# Side-chain replacements in a nanobody against the cytochrome subunit of sulfide dehydrogenase

This site on the cytochrome subunit of sulfide dehydrogenase, from Pseudomonadota, poses a mixed chemical problem. Nonpolar side chains lie beside a serine-rich loop, so a binder must cover greasy surface while accommodating polar groups that would otherwise bond to water. All structures and binding changes described here are computational predictions, not experimental observations.

Target sequence: MREPSRLRPLAIAALLAGPCASAPAADAARAQEIVQGKCFICHGADGESSSPVFPRLAGQHAAYVARQLADYQSGRRKSDTMRPMVDDLSADDFVALGRYFESRTPLAHPQPDGELAQVGRFIFERGNPYSGIPSCASCHGRNGHGTDTLPRLAGQHAQYIESQLKKFNSRERTNDNAVMHSVASKLTELETKAVSAYISGMK

Starting nanobody (VHH): QVQLQESGGGLVQAGGSLRLSCAASGSISTFDTAGWYRQAPGKQREFVAISRGDRSNYAGSVKGRFTISRDNAKNTVYLQMNSLEPEDTAVYYCNVSIRRRNYWGQGTQVTVSA

Numbering is sequential along each chain, not by an antibody scheme. Initially, the binder's CDR2 loop lies against target F40, I41 and C42, while CDR1, CDR3 and several framework residues meet the target loop from S50 to F54. Each candidate is made from, and compared with, the baseline, the best design so far.

## 1. R52D+R55G+N102Q

With R52D+R55G in CDR2 and N102Q in CDR3, the modelled interaction gets much weaker. In the baseline, both arginines rest on target F40 and I41 and make hydrogen bonds nearby, while binder N102 bonds to the backbone of target S50. The candidate cannot be placed reliably. Losing the long side chains may uncover the nonpolar patch, but no replacement can be blamed individually.

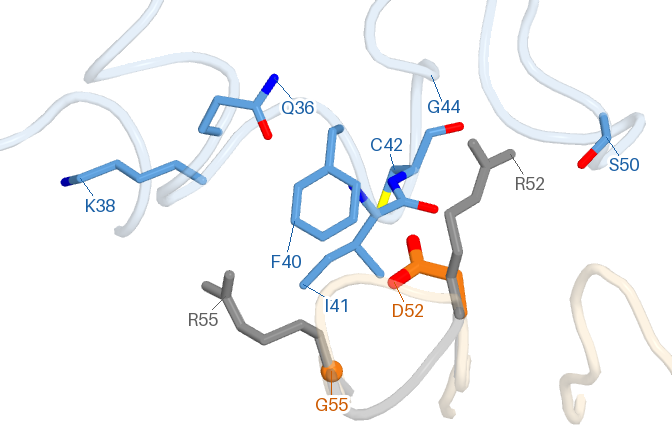
R52D+R55G is overlaid on the baseline pose near target Q36, F40, I41 and S50, with old side chains gray, new ones orange and target residues blue. In every panel, a dashed line is a polar contact in that particular model; only those that persist from model to model count as bonds in the text.

## 2. R52K+R55N+S97G

R52K+R55N+S97G, spanning CDR2 and CDR3, leaves the modelled interaction about as strong. Binder N55 still covers target F40 and I41, but K52 only grazes them, and G97 scarcely reaches target S50. The hydrogen bonds of the original residues disappear, which suggests that they are dispensable in this combination. The baseline stays.

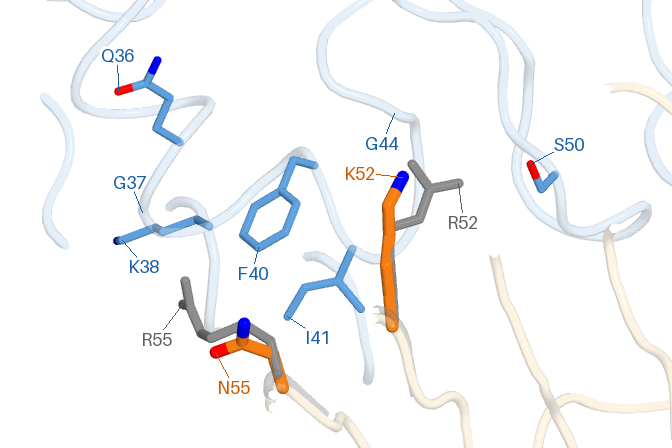
R52K+R55N is shown near target Q36, G37, F40 and I41.

## 3. D32Y

The CDR1 replacement D32Y weakens the modelled interaction sharply. Aspartate and tyrosine alike only brush target S50. Elsewhere, binder R52 loses its hydrogen bonds to target I41 and S50, and binder R55 its bond to target Q36. The added bulk or lost charge may disturb CDR2, but candidate 2 tolerates similar losses, so the contacts do not fully explain the drop.

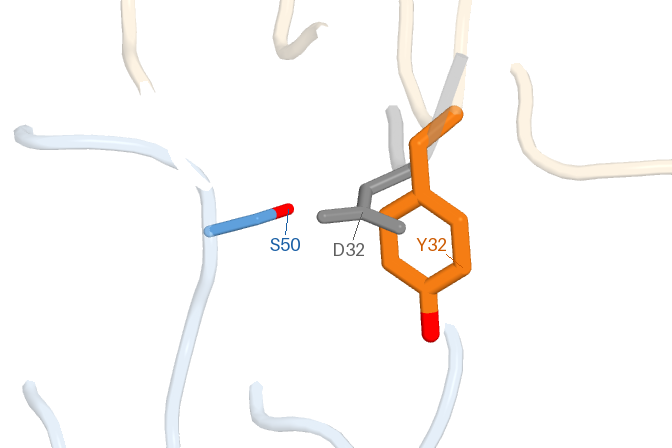
D32Y is shown beside target S50.

## 4. S56N

After S56N in CDR2, the modelled interaction is essentially unchanged. Either small polar side chain sits at the fringe of target I41. Binder I50 gains contact with that residue to no evident benefit, and the replacement is not kept.

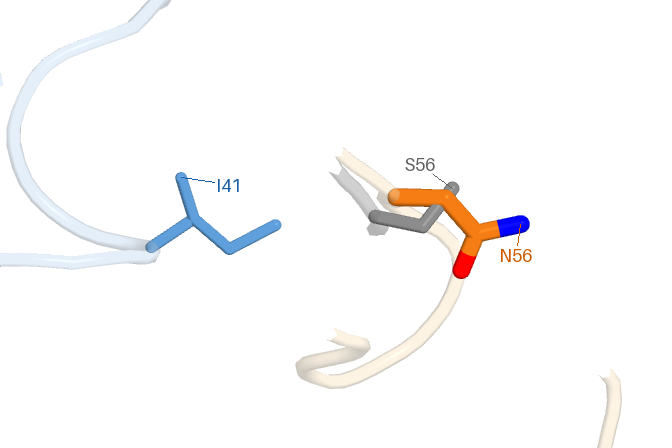
S56N is shown beside target I41.

## 5. D32N+R52N+S97R

D32N+R52N+S97R alters all three CDRs, and the modelled interaction gets weaker. Binder R97 forms a salt bridge with target D46 and bonds to the backbone of target E48. However, binder N52 lacks the arginine's hydrogen bonds, N32 has no steady partner, and framework Q44 shifts from target S163 and K166 to Q159. A new salt bridge thus need not bring a net gain.

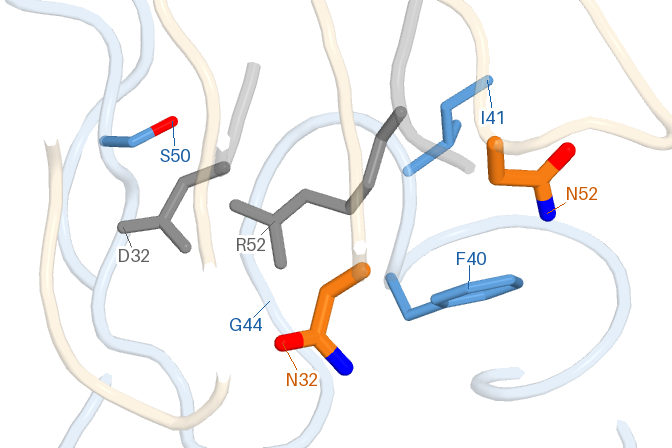
R52N+D32N is shown with target F40, I41 and S50.

## 6. T33S

The modelled interaction holds steady with T33S in CDR1. Serine retains the hydroxyl and its hydrogen bond to target S50, so threonine's methyl group appears to matter little, despite some rearranged packing at binder F47 and I50. The baseline keeps threonine.

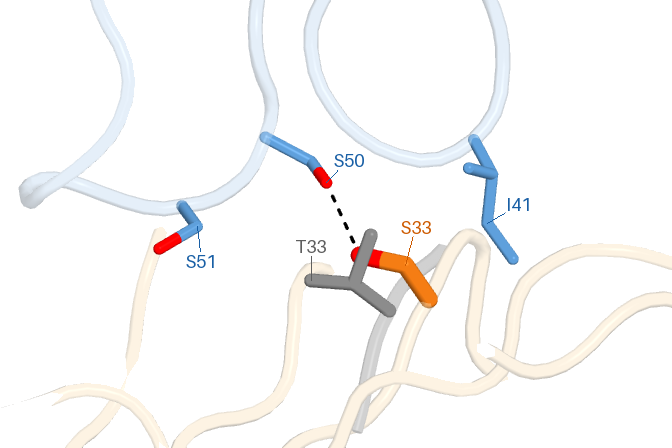
T33S is shown with target I41, S50 and S51.

## 7. S97N

S97N in CDR3 makes no appreciable difference to the modelled interaction. Asparagine lies against target S50 and bonds to its backbone just as serine does. The amide seems to substitute for the hydroxyl without adding anything, and it is not carried forward.

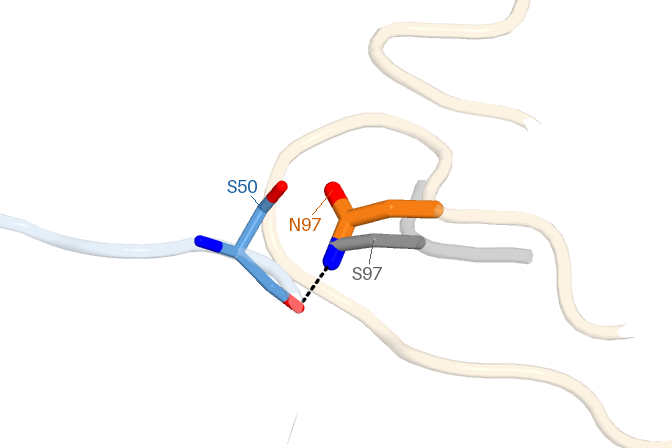
S97N is shown beside target S50.

## 8. N95W

With N95W at the base of CDR3, the modelled interaction becomes far weaker. The original asparagine lightly touches target P52, whereas the candidate has no dependable binding pose. A plausible reading is that the large indole ring does not fit beside this target loop.

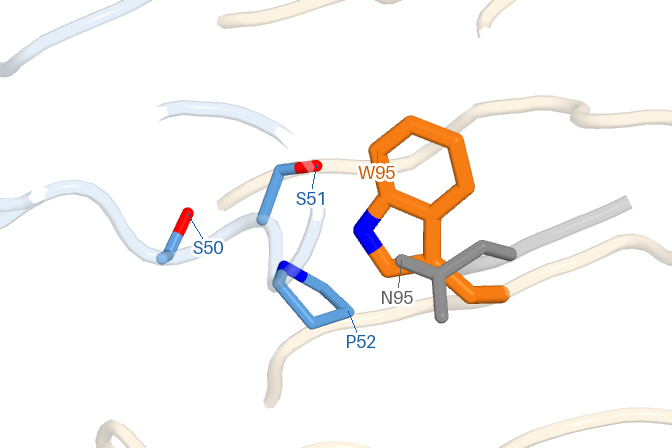
N95W is shown with target S50, S51 and P52.

## 9. I50R

I50R in CDR2 greatly weakens the modelled interaction. The isoleucine sits against target C42 and F54, a nonpolar surface suited to a branched hydrocarbon. No trustworthy pose emerges for arginine, probably because its long, charged side chain is costly to bury there.

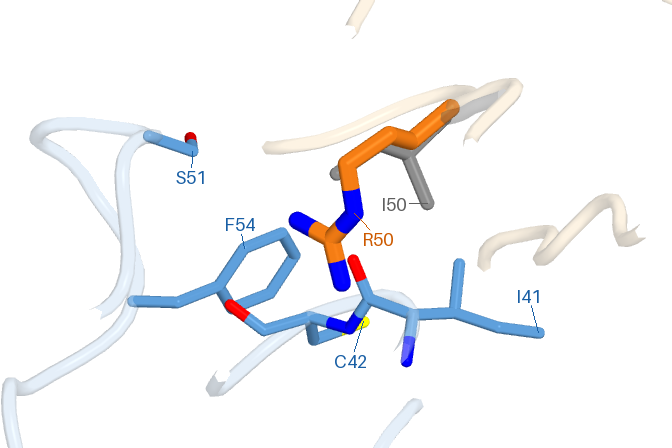
I50R is overlaid on the baseline pose near target I41, C42, S51 and F54.

## 10. R52K+R100K+N102D

Combining R52K in CDR2 with R100K+N102D in CDR3 makes the modelled interaction much weaker. In the baseline, binder R100 leans on target L107, and N102 meets target S50 and P52; the new contacts are too uncertain to describe. Because candidate 2 tolerates R52K, suspicion falls on the CDR3 pair, perhaps on a carboxylate placed against the target backbone.

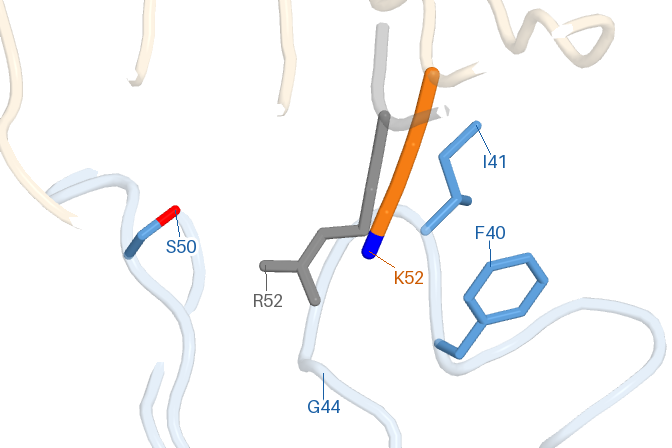
R52K is shown with target F40, I41 and S50.

## 11. N102F

With N102F in CDR3, the modelled interaction gets stronger. Phenylalanine gives up the hydrogen bond to the backbone of target S50 and instead lies along target S50, S51 and P52. Aromatic rings pair well with proline, and the broader contact probably outweighs the lost bond. Binder T33 also switches its hydrogen bond to the backbone of target S50. This candidate becomes the baseline.

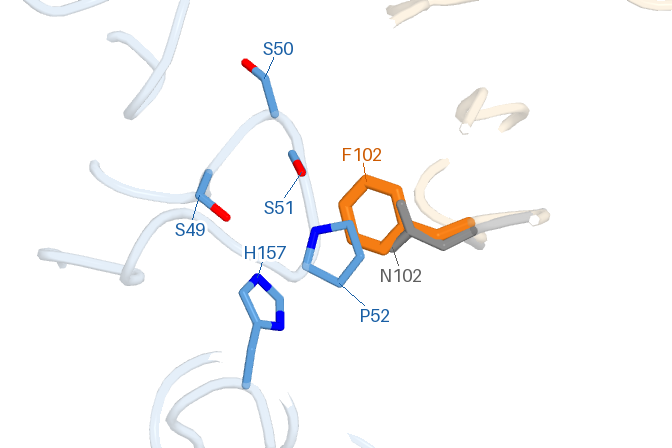
N102F is shown with target S50, S51, P52 and H157.

## 12. S97E

S97E in CDR3 strengthens the modelled interaction and is carried forward. In the current baseline the serine has no steady target contact, and glutamate merely skims target S49 and S50, while binder T33 loses its bond to the target backbone. These contacts do not explain the gain, although an effect on charge balance or loop shape is possible.

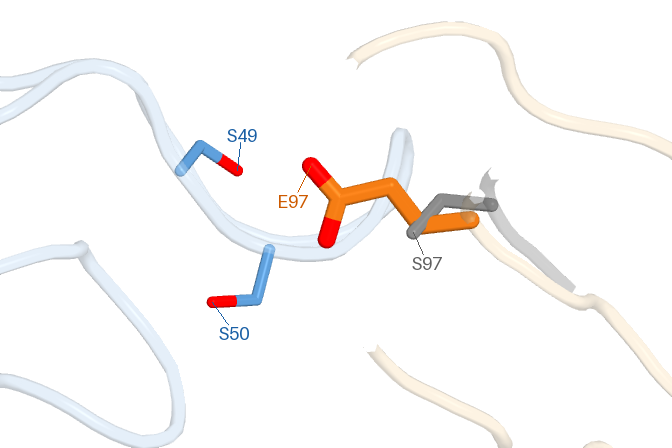
S97E is shown beside target S49 and S50.

## 13. R55F+E97V+F102Y

Under R55F+E97V+F102Y, in CDR2 and CDR3, the modelled interaction gets far weaker. In the baseline, binder R55 bonds to the backbone of target Q36, and F102 nestles against target S50, S51, P52 and H157. The candidate finds no reliable placement. Tyrosine's hydroxyl might crowd that niche, but removing the glutamate or the arginine could equally be responsible.

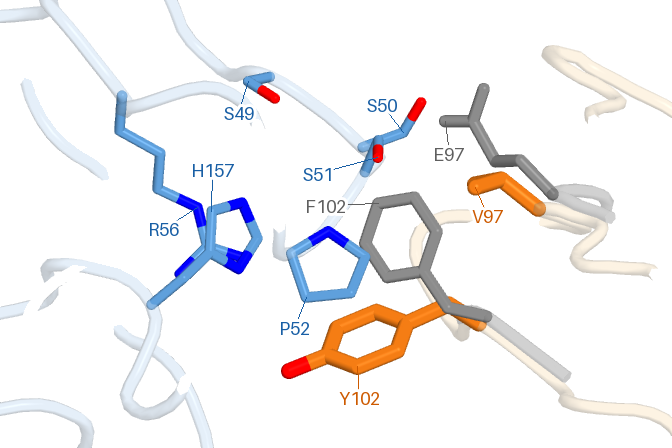
F102Y+E97V is shown with target S49, S50, S51, P52 and H157.

## 14. I50L+N57H+F102M

I50L+N57H in CDR2, together with F102M in CDR3, leaves the modelled interaction much weaker. Binder L50 keeps target I41 and F54 but loses C42, which binder H57 now touches. Binder M102 retains only target S50 from the surface that the ring covered. This suggests that shape matters as well as nonpolar character, though the effects cannot be separated.

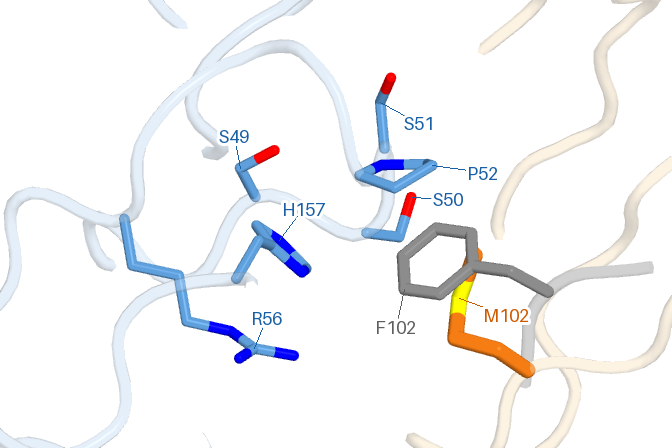
F102M is shown with target S50, S51, P52 and H157.

## 15. R55S+S56A+N95E

The modelled interaction stays about level after R55S+S56A+N95E, in CDR2 and CDR3. Binder S55 lacks the bond to target Q36 and only grazes target F40 and I41, while A56 remains peripheral. At binder position 95, contact moves from target P52 to S51. The arginine at position 55 therefore seems nonessential here, and the baseline is retained.

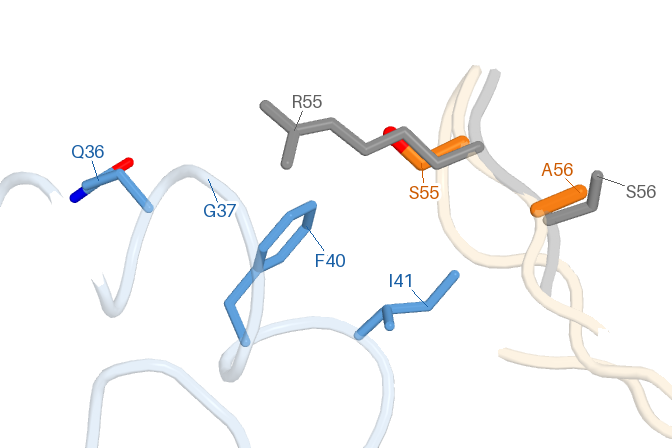
R55S+S56A is shown with target Q36, G37, F40 and I41.

## 16. R52K+G53K+R101T

R52K+G53K in CDR2, with R101T in CDR3, makes the modelled interaction stronger, and all three enter the baseline. Binder K52 still lies across target F40 and I41 and bonds to target S50, but lacks the arginine's bond to the F40 backbone. Binder K53 just reaches target F40, T101 has no steady contact, and R55 gains target I41 while moving its backbone bond from target Q36 to G37. CDR2 may settle better, but no single replacement can take the credit.

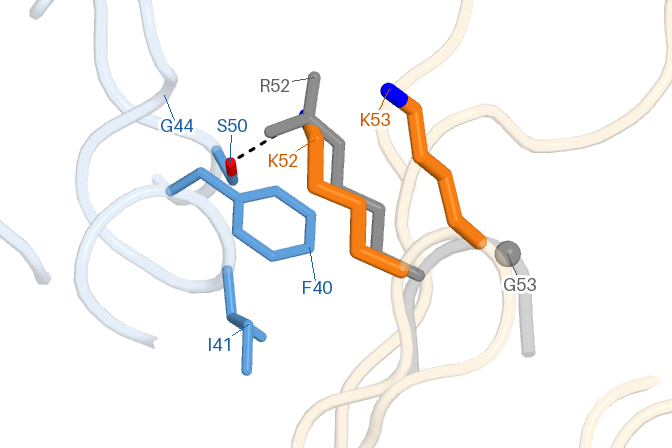
R52K+G53K is shown with target F40, I41 and S50.

## 17. I50H

With I50H in CDR2, the modelled interaction weakens severely. The baseline isoleucine fits among target I41, C42 and F54, and the histidine candidate cannot be positioned with confidence. As with arginine, a polar side chain appears poorly suited to this nonpolar patch.

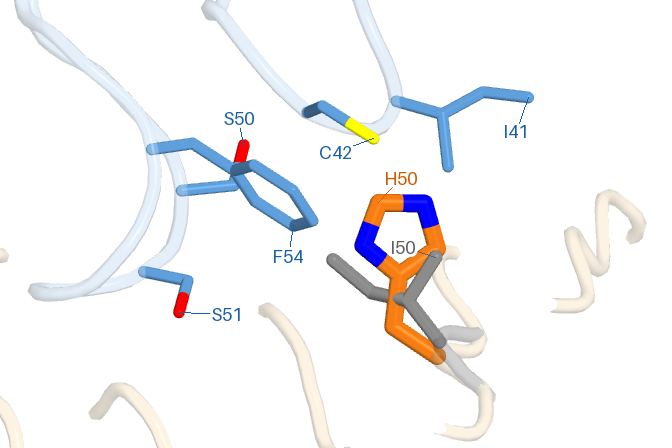
I50H is overlaid on the baseline pose near target I41, C42 and F54.

## The resulting design and what the predictions favor

The best design is candidate 16, which carries R52K+G53K+S97E+R101T+N102F. Its modelled interaction is much stronger than that of the starting nanobody, and its interface is predicted with confidence.

Final sequence: QVQLQESGGGLVQAGGSLRLSCAASGSISTFDTAGWYRQAPGKQREFVAISKKDRSNYAGSVKGRFTISRDNAKNTVYLQMNSLEPEDTAVYYCNVEIRRTFYWGQGTQVTVSA

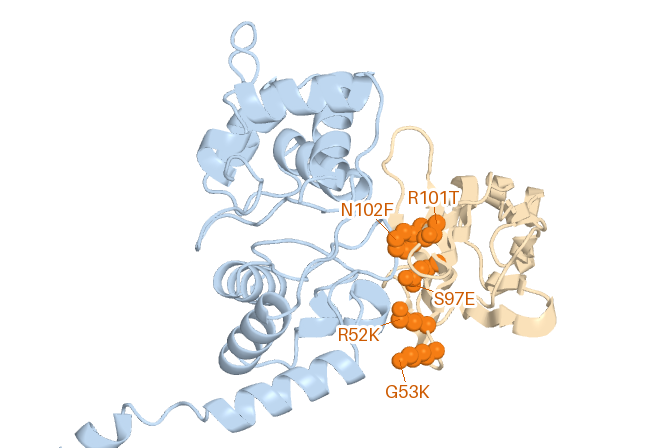
The final complex is shown with the target pale blue, the binder pale orange and side chains that differ from the start as orange spheres.

The predictions favor nonpolar side chains of the right shape at two binder positions: isoleucine at 50, against target I41, C42 and F54, and phenylalanine at 102, against target S50 to P52 and H157. At binder position 52, a long lysine or arginine suits the site, covering target F40 and I41 while able to bond to target S50. Glutamate is favored over serine at binder position 97, for unclear reasons, whereas positions 33, 55 and 56 accept some variation.

Framework Y37, Q44, F47 and W104 also carry the predicted interface, although none is varied here, and binder R100 forms a salt bridge with target D46 in the final model.

The predictions disfavor arginine or histidine at binder position 50, tryptophan at 95 and tyrosine at 32. Glutamine, aspartate, tyrosine and methionine at 102 all appear in candidates predicted to bind much more weakly, though always alongside other replacements. Overall, the predictions favor close cover of the target's nonpolar patch and proline-bearing loop over preserving every hydrogen bond.